Shaping a minibinder for glutamate mutase sigma subunit 1

A histidine, set in a loop between an alanine and a valine, marks the site considered here on glutamate mutase sigma subunit 1 from Haloarcula marismortui. Every structure and binding effect described below is computed, not measured.

Target sequence: MTGKYMPRTVILGVIGSDAHVVGITILEQALSAAGFEVINLGVQTAQDEFVSAAKSHDAEAVLVSSLYGHARQDCEGLHDELDDAGLDVLTYVGGNLAVGQSDFEETQATFRQMGFDRVFDAETDPEEAIEMLREDLQLTTTEAEQIRVDG

Starting minibinder, 93 residues: SMSLPEQRAFMLKILNRIYQEGAQLVRRAREENAPAAEIRMLKQALKENIYEFRDLARGIKDPALRAEIFRKFDEVAGDLEELLRQLQELLDQ

Two binder helices face the site. Helix 1 runs past target T25 and E28 toward target V43 and Q44, while helix 2 meets the histidine, target H20, and reaches target Y68. Residues belong to the binder unless marked as the target's. Each variant is made from the current lead and compared with it, beginning with the starting design.

Q: What does M41D do in helix 2?

A: It is predicted to leave binding about the same. Aspartate keeps methionine's contact with target Y68 and adds a hydrogen bond, but some packing on target V21 and V43 is lost elsewhere, perhaps offsetting the gain. The start remains the current lead.

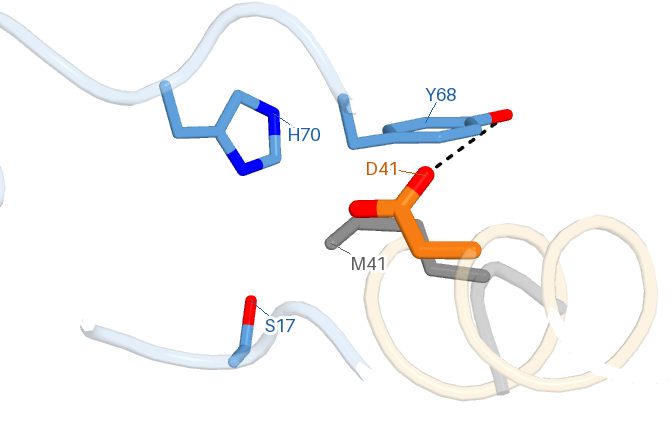
M41D, with the old side chain in gray, the new one in orange and target S17, Y68 and H70 in blue. In every panel, a dashed line is a polar contact in that particular model; the text follows the consensus of the predictions, so the two can differ.

Q: How does E21I fare in helix 1?

A: This mutation is predicted to boost binding and gives the new current lead. Glutamate lies against target V43, whereas isoleucine reaches both target V21 and V43, and I18 now meets target V22. These valines probably prefer a nonpolar neighbor to a charge.

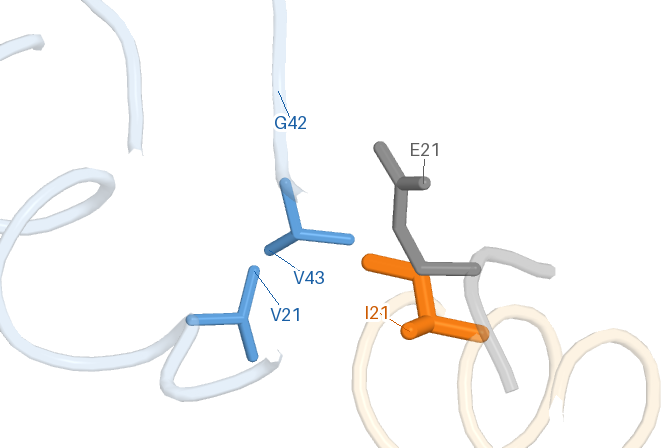
E21I beside target V21, G42 and V43.

Q: What follows from I14L/R30K/N33G?

A: Predicted binding hardly moves, so the variant is set aside. In helix 1, leucine covers target V22 and T25 just as isoleucine does. Position 30 in that helix and position 33 in a loop have no lasting target contact before or after.

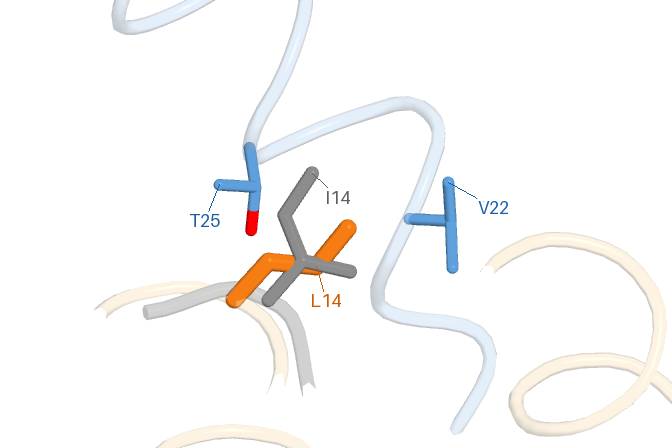
I14L with target V22 and T25.

Q: What happens with I21A/M41D/E52Q, which spans both helices?

A: A boost in binding is predicted, and all three mutations enter the current lead. Alanine keeps target V43 but lets go of target V21. Position 41 trades packing on target Y68 for a hydrogen bond to target H70, while position 52 stays against target V22. Nearby, Q24 gains a hydrogen bond to target Q44, and R28 shifts its own to that residue's backbone. No single mutation can take the credit, and M41D alone makes little difference in the starting design.

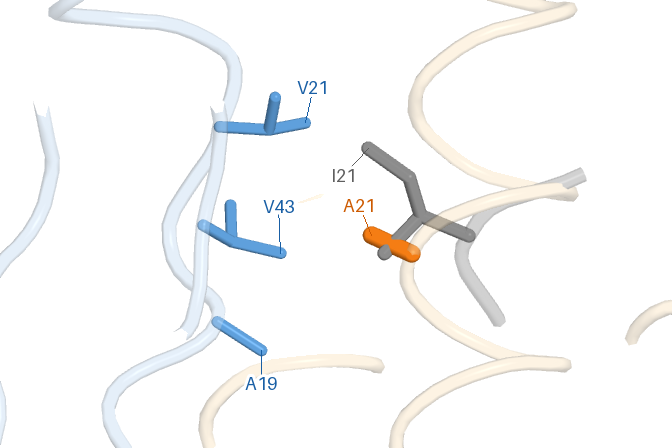
I21A near target A19, V21 and V43.

Q: How does shortening three helix 1 side chains, R17N/I18V/L25A, turn out?

A: The set is predicted to boost binding and is carried forward in the current lead. Asparagine preserves arginine's packing on target V21 and hydrogen bond to target T25. It gives up the salt bridge to target E28, which K13 takes over. V18 and A25 only graze the target, where their predecessors rest on target V22 and A19, respectively. Smaller residues may let the helix sit more comfortably, though the contacts do not clearly explain the gain.

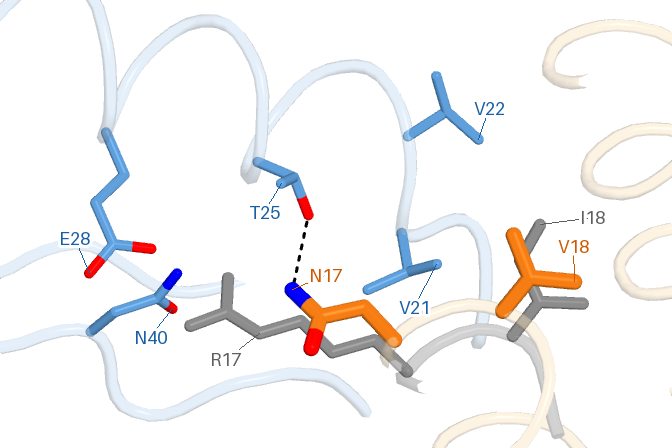
R17N and I18V with target V21, V22, T25 and E28.

Q: What does reversing a charge with D41R do?

A: Binding is predicted to hold level, and D41 stays. Arginine loses the hydrogen bond to target H70 but lies against both target Y68 and H70, bonding to the tyrosine through its own backbone. This aromatic pair seems to accept either charge.

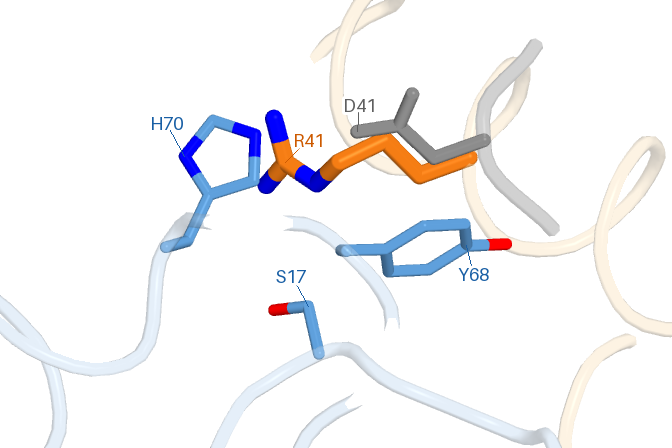
D41R near target S17, Y68 and H70.

Q: What is the effect of R28Q in helix 1?

A: There is no clear change in predicted binding, so R28 remains. Glutamine still touches target Q44, but the hydrogen bonds to it from positions 28 and 24 disappear. New contacts, from E38 to target S17 and from L42 to target Q44, may compensate.

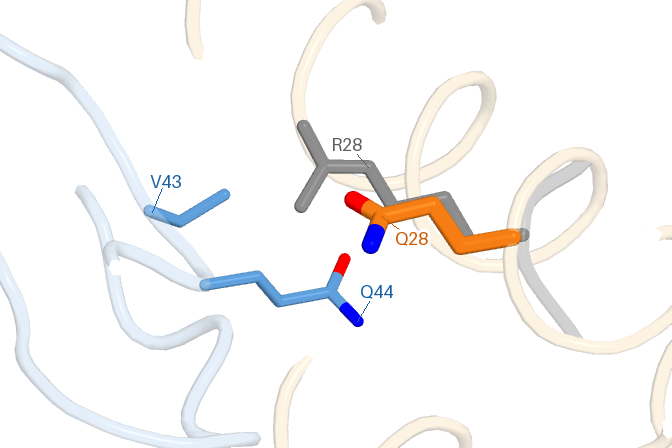
R28Q beside target V43 and Q44.

Q: How does S1W/E38R/E48L compare?

A: It roughly matches the current lead in predicted binding and is not adopted. Position 1, in a loop, has no steady contact either way. In helix 2, position 38 rests on target S17 with either charge, and L48 replaces a hydrogen bond to target H20 with packing.

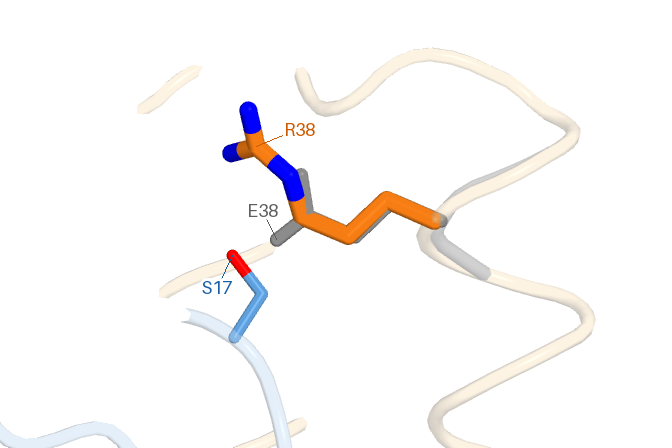
E38R next to target S17.

Q: What comes of K13H in helix 1?

A: Modelled binding is essentially unchanged, and lysine stays. The shorter, mostly neutral histidine loses the salt bridge to target E28 and only brushes target T25 and E28. That charge pair therefore appears to contribute little.

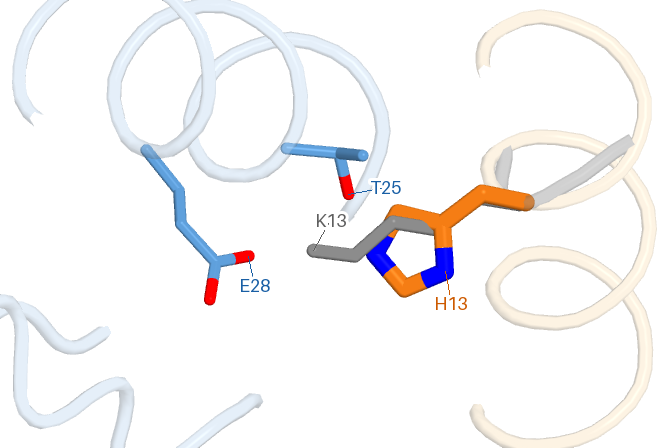
K13H with target T25 and E28.

Q: What does M2T/F10L/E48S bring?

A: It is predicted neither to boost nor to diminish binding appreciably, and the current lead stands. In helix 1, F10 spans target T25, I26 and Q29, while leucine reaches only the last. S48 loses the hydrogen bond to target H20, and loop position 2 loses a faint touch on target Q29. Added contacts from I14 to target I26 and from E38 to target S17 may balance this.

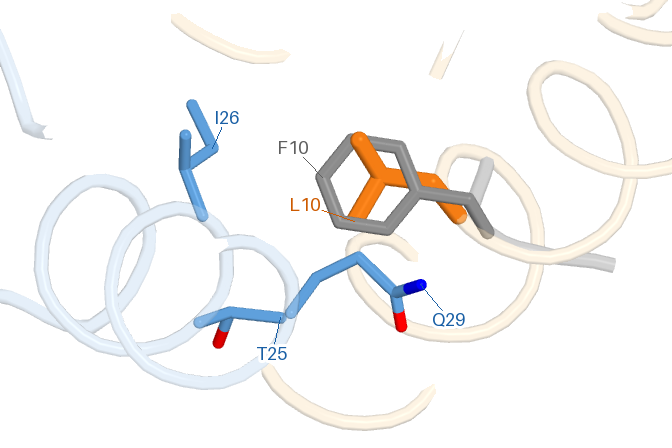
F10L beside target T25, I26 and Q29.

Q: How does N49R fare in helix 2?

A: It is predicted to diminish binding sharply and is dropped. Asparagine hydrogen bonds to the backbone of target A19 and V21 while nestling against target H20 and V22. With arginine, the binder cannot be placed reliably, so there are no new contacts to read. The long, positive side chain probably does not fit so close to the target backbone.

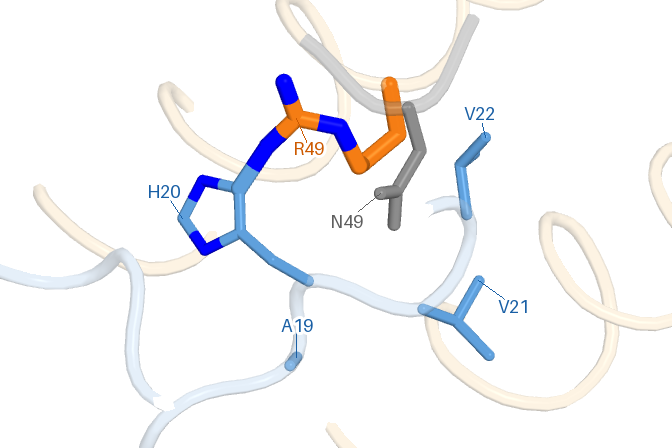
N49R with target A19, H20, V21 and V22.

Q: What happens with N17M/Q24W/E48N?

A: Predicted binding diminishes, and the current lead is kept. Methionine still touches target V21 but loses the hydrogen bond to target T25. Tryptophan leans on target Q44, replacing glutamine's hydrogen bonds to that residue and to the backbone of target V43. N48 still bonds to target H20. The lost polar contacts in helix 1 are a plausible cause, although no mutation is tested alone.

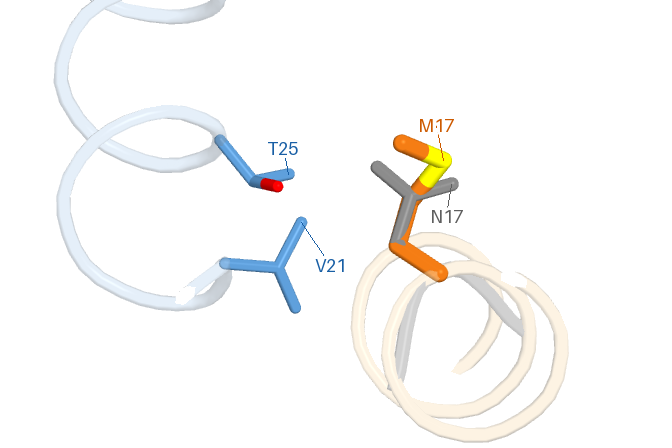
N17M near target V21 and T25.

Q: What is the result of F10T/D41Y/A45T?

A: The variant is predicted to diminish binding and is left behind. T10 loses target T25 and I26. Y41 gives up the hydrogen bond to target H70 for one to the backbone of target L67, and lies against target H20 and Y68. In helix 2, T45 meets target A19 and H20 as alanine does, but N49 loses its packing on that histidine. Crowding at this loop is possible, but the three effects cannot be separated.

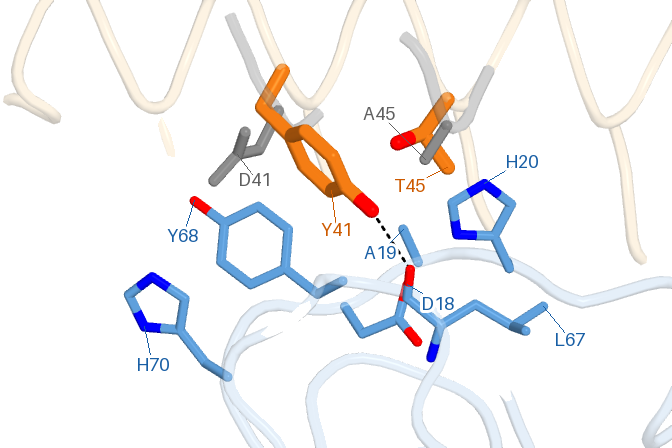
D41Y and A45T with target A19, H20, L67, Y68 and H70.

Q: How does E38Q/E48D/N49D, all in helix 2, turn out?

A: Computed binding stays much the same, so nothing carries forward. Q38 keeps the contact with target S17, and D48 keeps the hydrogen bond to target H20. D49 bonds to the backbone of target V21 and V22 rather than target A19 and V21. Aspartate is close to asparagine in size and also accepts hydrogen bonds, which may be what this spot requires.

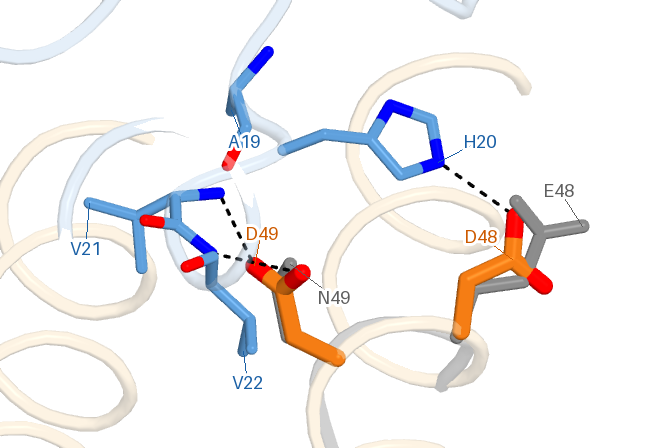
N49D and E48D beside target A19, H20, V21 and V22.

Q: What does Q24S/E48Y/F53S do?

A: Little change in binding is predicted, and the current lead stays. S24 loses glutamine's hydrogen bonds to target V43 and Q44, suggesting that they are dispensable. Y48 rests against target H20 instead of bonding to it, and position 53 in helix 2 only skims target V22 with either residue.

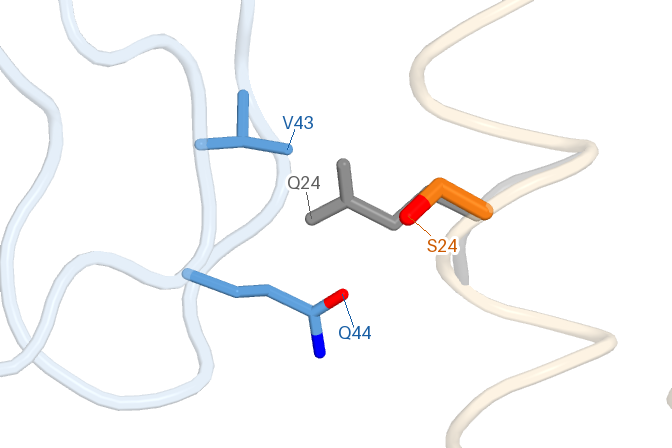
Q24S near target V43 and Q44.

The best design overall carries R17N/I18V/E21A/L25A/M41D/E52Q relative to the start. It is predicted to bind far better, and its interface is modelled with confidence.

Final sequence: SMSLPEQRAFMLKILNNVYQAGAQAVRRAREENAPAAEIRDLKQALKENIYQFRDLARGIKDPALRAEIFRKFDEVAGDLEELLRQLQELLDQ

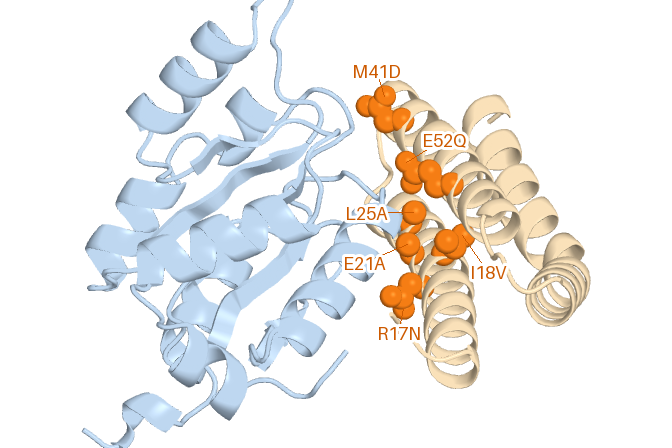
The final complex, with the target in pale blue, the binder in pale orange and side chains that differ from the start as orange spheres.

What this target appears to want most is a short hydrogen-bonding side chain at position 49, asparagine or aspartate, against the backbone around target H20. The predictions also favor an uncharged, nonpolar residue at 21 beside target V21 and V43. They favor A21, D41 and Q52 as a group, and likewise the compact N17, V18 and A25, with N17 bonding to target T25. F10, I14 and L56 supply nonpolar cover for target V22, T25 and I26, while positions 13, 28, 38 and 48 tolerate varied chemistry. The predictions argue against the combinations N17M/Q24W/E48N and F10T/D41Y/A45T, and above all against arginine at 49.